# Side-chain replacements in a minibinder against a Clostridium MerR family regulator

A tyrosine, one residue from the end of the target sequence, marks a largely helical site where hydrophobic side chains lie among charged ones. The target is a MerR family transcriptional regulator from Clostridium, and its partner is an 87-residue minibinder. All structures and binding effects here are computed rather than measured.

Target sequence: MTIIVNDKLYSIDQICELFKIENFNLSYIEKTVGLNIKRNNDSEKIYNQNNIKTLKLIFELNDIGLDYKEVKRVLNQYN

Starting binder: SKRIERLLKLVDKAEKGDPDAAIEALALMIIFFGNGLPKEDRKIVAKAFKKLKSNRPKDERWDRAFKYVEKLIKELKKKKKKDEDDD

A model of the two together, with the target as the first chain:
């Protein structure tokens, strides 16, 4: 079994503070875009650097005028 | 790569008058820059960007996306120049 661990992990509160967003909005975006966030043994969300990079892209795309369903579509085309 | 092929298909649709494809192409470029753009793909993306510039649809989202990609390209050129001067 190989486990890849990023250098730093962030809590949901840290992510909300970083992006200046409320928890319920973040949860809505994650669900709508289909972003899967890992959880620790206490079922708390833990965010790695790739999650932060993806969230930054989601917000950048939303800022130009794409709704989050359109963001999901474009992200899927990249993958 | 398949990612570049998808971009080029969107650019082709945009040149044929599909404004949604034009916006999707610009959005895809934003993702390319955000995830890291290999050197061999930079010329291809830059050429695709020029093609989108030549066929501008009437759409506020296009205008915002275009300006953002232009900024990202400018920032990439600054990083390349700085890396060459790094000691």
């Amino acid at each position: 079994m190989t486990i890849i661990v990023n250098d730093k992990l962030y809590s949901i509160d840290q992510i909300c503070e970083l992006f200046k967003i409320e928890n319920f909005n973040l949860s809505y975006i994650e669900k709508t875009v289909g972003l899967n966030i890992k959880r620790n043994n206490d079922s708390e969300k833990i965010y790695n650097q790739n999650n932060i990079k993806t969230l930054k892209l989601i917000f950048e795309l939303n800022d130009i005028g794409l709704d989050y369903k359109e963001v999901k579509r474009v992200l899927n085309q990249y993958n | 790569s398949k990612r570049i092929e998808r971009l080029l298909k969107l650019v082709d649709k945009a040149e044929k008058g599909d404004p949604d494809a034009a916006i999707e192409a610009l959005a895809l470029m934003i993702i390319f820059f955000g995830n890291g753009l290999p050197k061999e793909d930079r010329k291809i993306v830059a050429k695709a960007f020029k093609k989108l510039k030549s066929n501008r649809p009437k759409d506020e989202r296009w205008d915002r996306a275009f300006k953002y990609v232009e900024k990202l390209i400018k920032e990439l050129k600054k990083k390349k120049k700085k890396d060459e001067d790094d000691d």

That tyrosine, Tyr78, initially meets binder residues Arg3, Leu28, Ile31, Phe32 and Asn35. The binder's helix 1 hydrogen-bonds to target Gln77 and Tyr78, helix 2 covers target Leu61, Ile64, Val74 and Leu75, and helix 4 reaches target Glu60, Ile64, Gly65 and Glu70. Every replacement is made in the parent, meaning the best binder so far.

## Trial 1

Introduced into the parent, isoleucine in place of Leu28, valine in place of Ile30, tyrosine in place of Ile31 and leucine in place of Ala65 produce a predicted loss in binding. Position 28 shifts from target Tyr78 to Val74 and Gln77, Val30 loses target Ile64, and Tyr31 trades target Leu61 for Leu57. Shape may matter here as well as hydrophobicity.

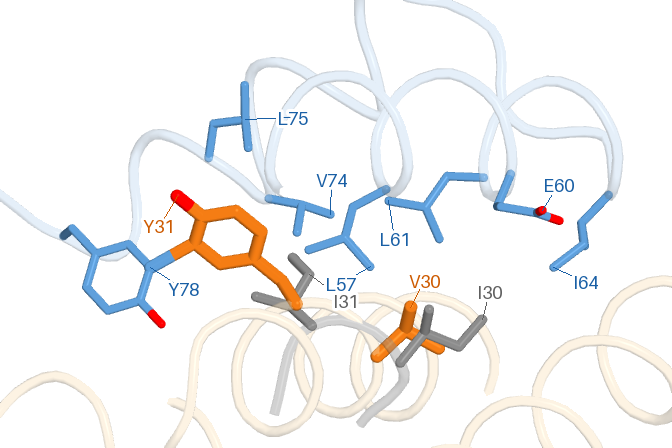
Tyrosine in place of Ile31 and valine in place of Ile30 near target Leu61, Ile64 and Tyr78, with old side chains gray, new ones orange and target residues blue. Dashes in these pictures mark polar contacts in a single prediction; the discussion ignores those that don't recur across predictions.

## Trial 2

The complex bearing glutamine in place of Arg6, tyrosine in place of Leu10 and glutamate in place of Arg64 is predicted to be far looser than the parent's. The variant cannot be placed reliably on the target. Both arginines originally hydrogen-bond to the target backbone, at Gln77 and Ile64, so their removal plausibly contributes.

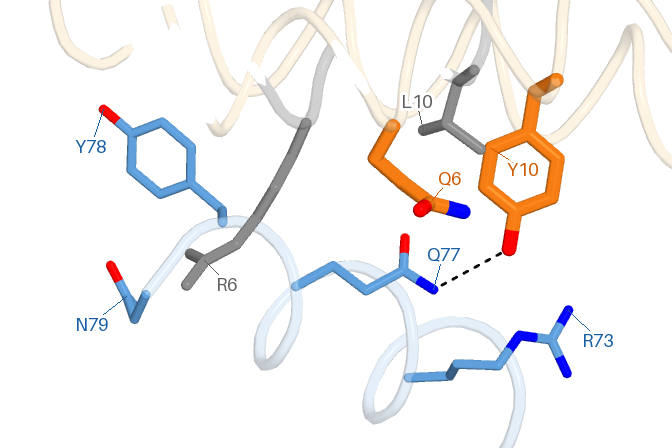
Glutamine in place of Arg6 and tyrosine in place of Leu10 near target Gln77 and Tyr78.

## Trial 3

With aspartate in place of Glu24 and arginine in place of Tyr68, predicted affinity shows a large improvement over the parent. Whereas Glu24 only grazes the target, the shorter Asp24 forms a salt bridge with its Arg73. Arg68 exchanges the tyrosine's hydrogen bond and packing for a salt bridge with target Glu60. Charge pairing probably explains the joint gain, and both replacements are carried forward.

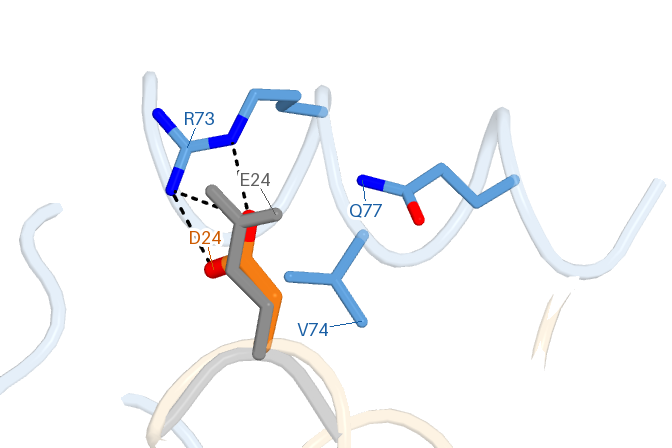
Aspartate in place of Glu24 near target Arg73, Val74 and Gln77.

## Trial 4

Serine in place of Asp24, phenylalanine in place of Ala27 and tryptophan in place of Asn35 are expected to make the binder stick less tightly. The salt bridge to target Arg73 disappears, as does position 35's hydrogen bond to target Tyr78. The new rings reach target Leu66 and Leu57, but binder Ile30 loses its packing, perhaps displaced by their bulk.

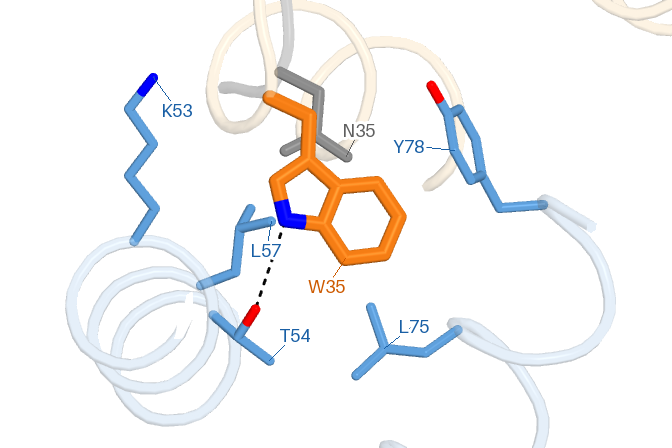
Tryptophan in place of Asn35 near target Lys53, Leu57 and Tyr78.

## Trial 5

For the binder carrying glutamate in place of Arg6 and lysine in place of Leu28, modelled association is strongly disfavored relative to the parent. Glu6 cannot donate arginine's hydrogen bond to the backbone of target Gln77. Lys28 hydrogen-bonds to that glutamine but abandons target Val74 and Tyr78, a surface that probably prefers a nonpolar partner.

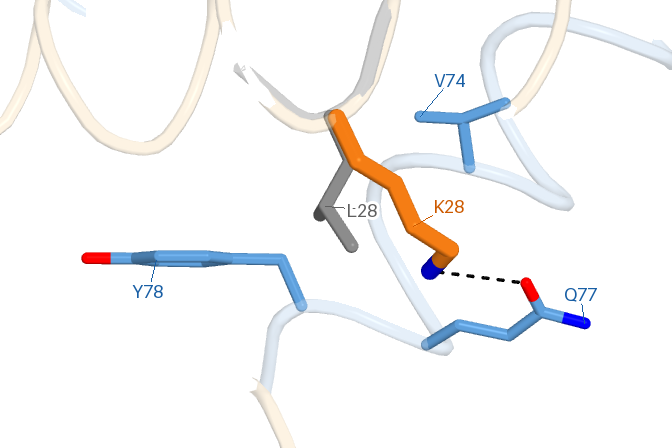
Lysine in place of Leu28 near target Val74, Gln77 and Tyr78.

## Trial 6

If given isoleucine in place of Asp24 and threonine in place of Arg64, the parent is predicted to bind worse. The new side chains rest against target Val74 and Ile64, respectively. This packing apparently cannot repay the lost salt bridge to target Arg73 and hydrogen bond to the target's Ile64 backbone.

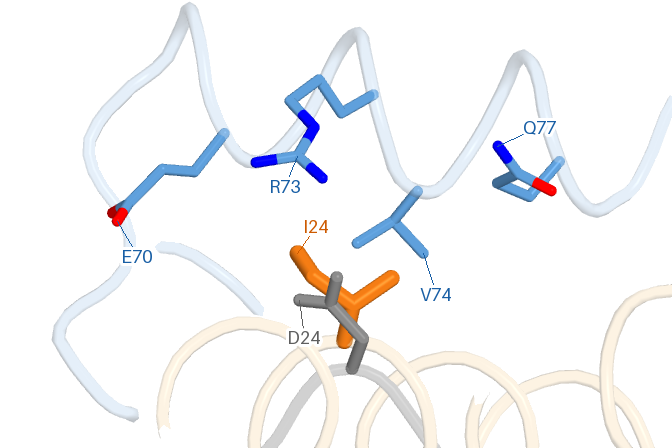
Isoleucine in place of Asp24 near target Arg73 and Val74.

## Trial 7

Introduced together, glutamine in place of Ile30, alanine in place of Gly34 and glutamine in place of Asn35 produce a computed loss in binding. Gln30 merely brushes target Leu61 and Ile64, Ala34 makes no lasting contact, and Gln35 hydrogen-bonds to target Lys53 instead of Tyr78. Binder Ile31 also leaves target Val74 and Leu75, suggesting poorer hydrophobic coverage as a cause.

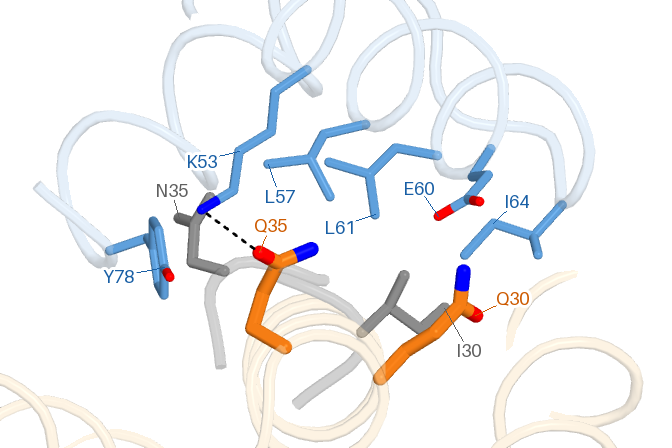
Glutamine in place of both Asn35 and Ile30 near target Lys53, Leu61 and Tyr78.

## Trial 8

The complex bearing lysine in place of Arg64 and valine in place of Ala65 is expected to be much looser than the parent's. Both new residues touch target Ile64, but arginine's hydrogen bond to its backbone is gone. Positive charge alone seems insufficient, although the contacts do not explain so large a decline.

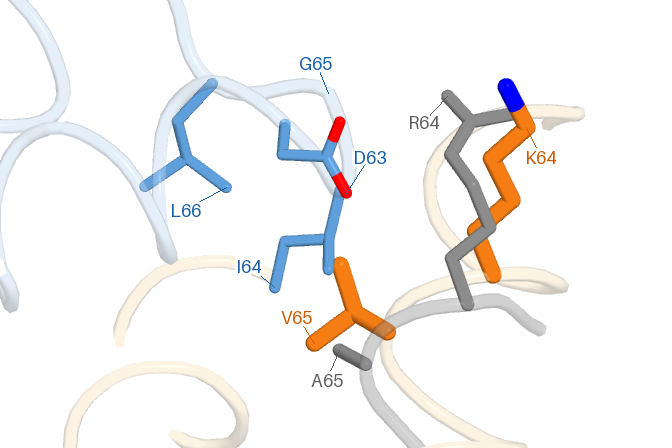
Lysine in place of Arg64 and valine in place of Ala65 near target Ile64 and Gly65.

## Trial 9

With serine in place of Ile31, leucine in place of Phe32 and glutamate in place of Ala65, predicted affinity declines sharply. No dependable binding arrangement emerges. The parent's Ile31 nestles among target Leu61, Val74, Leu75 and Tyr78, where small, polar serine is presumably a poor fit. Glu65 may also bring a charge beside the target's nonpolar Ile64.

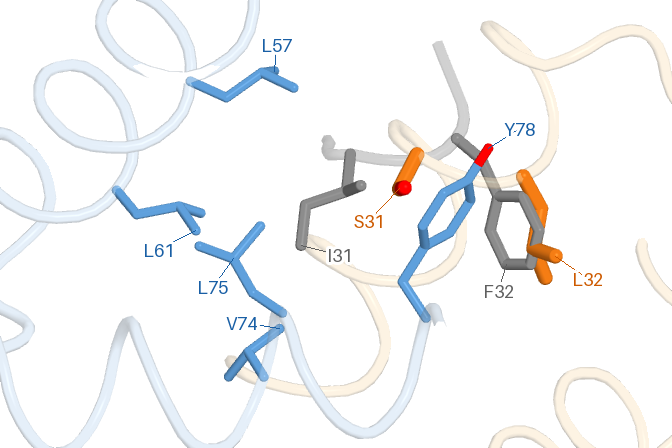
Serine in place of Ile31 and leucine in place of Phe32, overlaid on the parent's pose near target Leu61, Leu75 and Tyr78.

## Trial 10

Tryptophan in place of Arg3, phenylalanine in place of Ala27, leucine in place of Ile31 and methionine in place of Arg61 are predicted to make the binder stick far less tightly. Its placement is uncertain, leaving the new contacts unknown. Removing the arginines that hydrogen-bond to target Tyr78 and pair with target Glu70 may contribute.

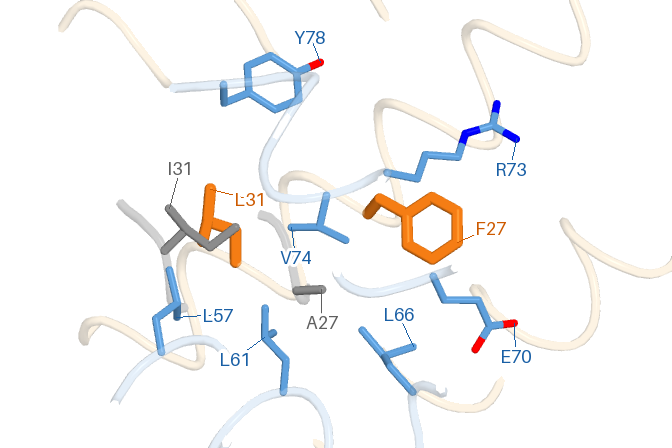
Leucine in place of Ile31 and phenylalanine in place of Ala27 near target Leu61, Leu66 and Val74.

## Trial 11

For the binder carrying asparagine in place of Ile30, tryptophan in place of Arg61 and tyrosine in place of Arg64, computed association is heavily disfavored. The modelled complex is too uncertain to interpret. The original residues supply hydrophobic packing, a salt bridge and a backbone hydrogen bond, respectively, and disturbing all three is probably costly.

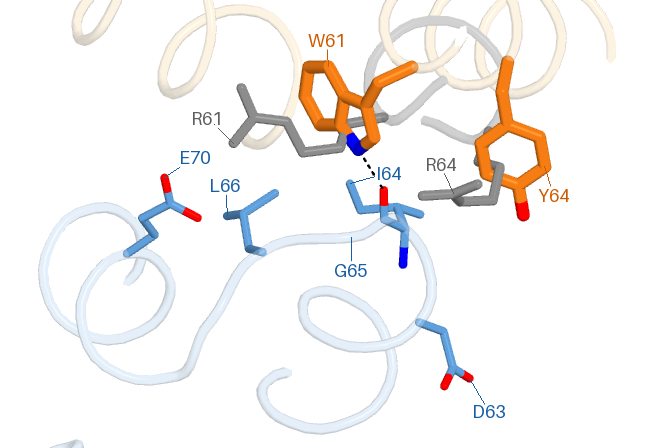
Tryptophan in place of Arg61 and tyrosine in place of Arg64 near target Ile64, Gly65 and Glu70.

## Trial 12

If given asparagine in place of Arg3, leucine in place of Ile23 and valine in place of both Leu28 and Ile31, the parent is expected to bind worse. Asn3 keeps the hydrogen bond to target Tyr78's backbone but not its side chain. Val28 withdraws from that tyrosine, and Val31 loses target Leu61 and Val74. Leu23 settles against target Leu66, apparently without offsetting these losses.

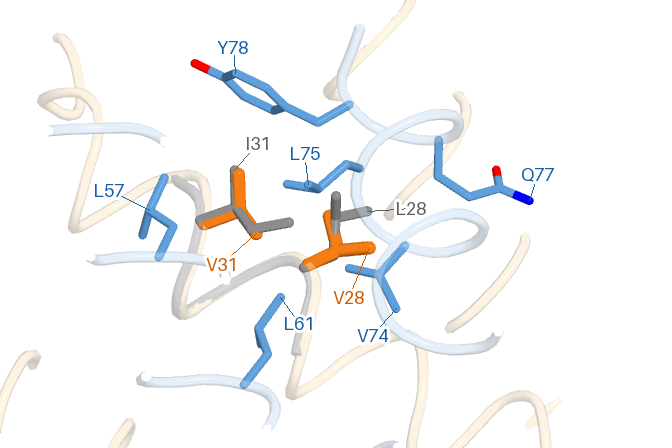
Valine in place of both Ile31 and Leu28 near target Leu61, Val74 and Tyr78.

## Trial 13

Introduced into the parent, lysine in place of Arg6, glutamate in place of Asp12, phenylalanine in place of Leu28 and leucine in place of Phe32 produce essentially no net change in predicted binding. Lys6 preserves the backbone hydrogen bond to target Gln77, positions 28 and 32 still meet target Tyr78, and position 12 makes no stable contact. Conserved chemistry may explain the tie, and the parent is retained.

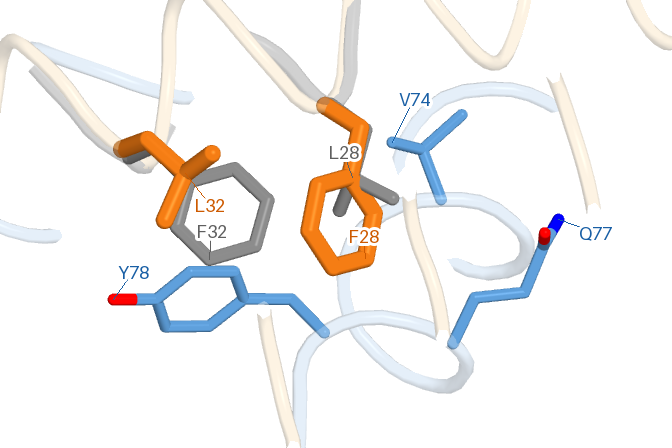
Phenylalanine in place of Leu28 and leucine in place of Phe32 near target Gln77 and Tyr78.

## Trial 14

The complex bearing tryptophan in place of Gly34 and valine in place of Arg64 is modelled as looser than the parent's. Trp34 spreads over target Lys53, Lys56 and Leu57, where glycine offers little. Val64 touches target Ile64 but cannot hydrogen-bond to its backbone, a loss that may outweigh the added surface.

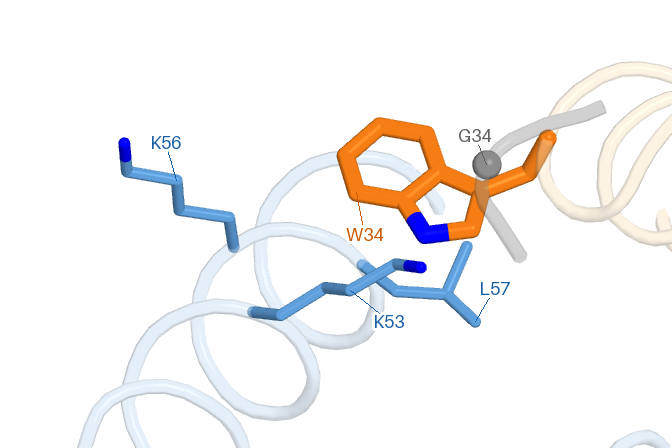
Tryptophan in place of Gly34 near target Lys53, Lys56 and Leu57.

## Trial 15

With valine in place of both Arg6 and Phe32 and tyrosine in place of Arg61, predicted affinity declines. Val6 meets target Tyr78 but forfeits the hydrogen bond to target Gln77, while Val32 loses steady contact. Tyr61 swaps the salt bridge with target Glu70 for a backbone hydrogen bond to target Ile64. The rearranged interface seems a poor trade.

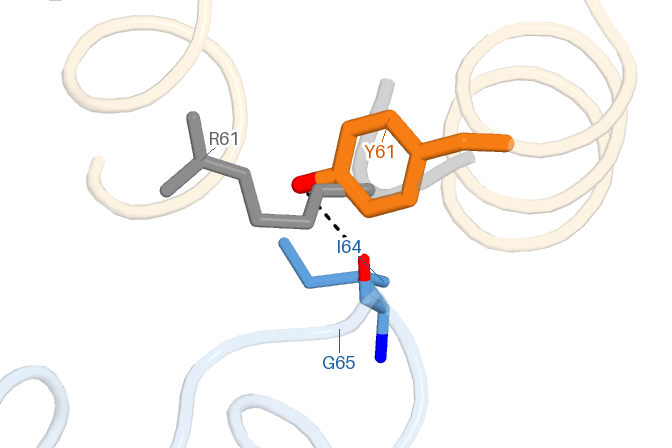
Tyrosine in place of Arg61 near target Ile64 and Gly65, with the parent overlaid on the new pose.

## Trial 16

Histidine in place of Arg3, lysine in place of Arg6, valine in place of Ile31 and arginine in place of Gly34 are expected to make the binder stick more tightly. Arg34 lies along target Leu57 and forms a salt bridge with target Glu60, using both its aliphatic stem and charged tip. His3 retains the backbone hydrogen bond to target Tyr78, Lys6 keeps only packing against target Gln77, and Val31 exchanges target Leu61 and Val74 for Leu57. The added salt bridge may help, but its effect is not isolated. All four replacements are carried forward.

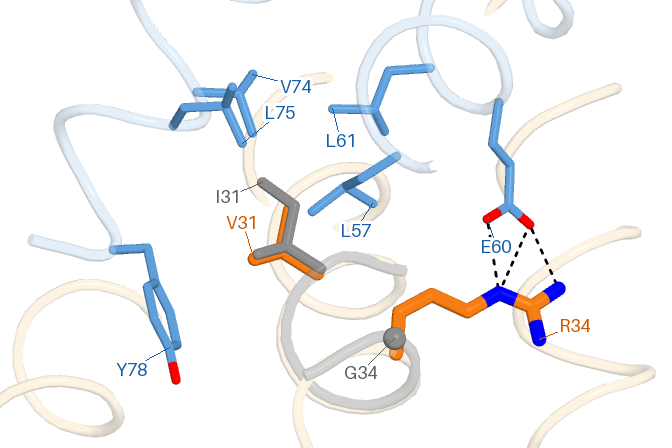
Valine in place of Ile31 and arginine in place of Gly34 near target Leu57, Glu60 and Tyr78.

## Trial 17

For the binder carrying glutamate in place of Asp20, phenylalanine in place of Leu28 and valine in place of Asn55, modelled association is favored over the parent. Unlike aspartate, the longer Glu20 forms a salt bridge with target Arg73, though it approaches the target's like-charged Glu70. Phe28 keeps leucine's contacts with target Gln77 and Tyr78, and loop position 55 still makes no steady contact. Extra charge pairing and a broader ring may both contribute. All three replacements are kept.

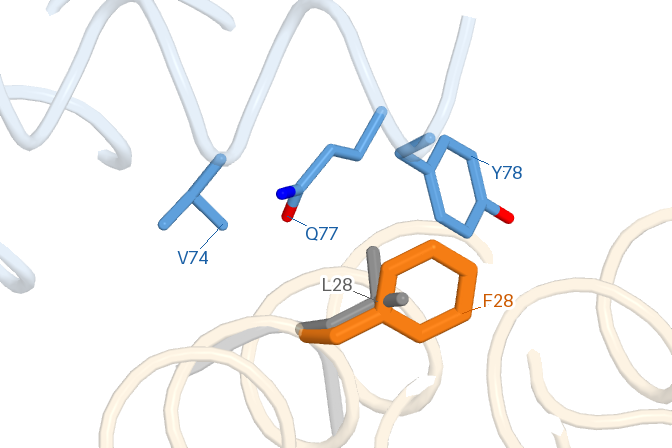
Phenylalanine in place of Leu28 near target Val74, Gln77 and Tyr78.

## The resulting design

The best design combines the replacements of trials 3, 16 and 17. It has a confidently modelled interface and is predicted to bind far better than the starting binder.

Final binder: SKHIEKLLKLVDKAEKGDPEAAIDALAFMIVFFRNGLPKEDRKIVAKAFKKLKSVRPKDERWDRAFKRVEKLIKELKKKKKKDEDDD

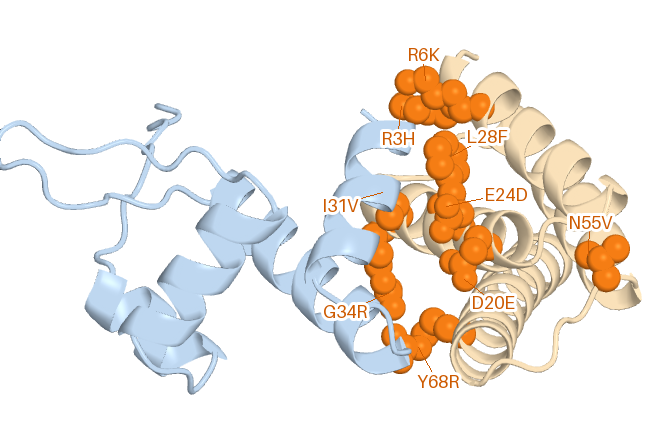
The final complex, with the target pale blue, the binder pale orange and side chains that differ from the start as orange spheres.

## What this target wants from a binder

The predictions favor a nonpolar center on binder helix 2: alanine at 27 against target Val74, isoleucine at 30 against target Leu61, and hydrophobic residues at 28, 31 and 32 joining Asn35 around target Tyr78. Leucine or phenylalanine appears acceptable at 28 and 32, as does isoleucine or, in some combinations, valine at 31.

Around this center they favor complementary charges, with acids at 20 and 24 for target Arg73, arginines at 34 and 68 for target Glu60, and arginine at 61 for target Glu70. Hydrogen-bond donors at 3, 6 and 64 engage the target backbone at Tyr78, Gln77 and Ile64.

Predicted binding falls in every variant that replaces binder Arg64, even with lysine, or replaces Arg61 or Asn35. The same holds for removing the acid at 24, enlarging the alanine at 27 or 65, or placing an amide at 30 or serine at 31. Because every trial combines replacements, these cautions remain inferences about individual positions.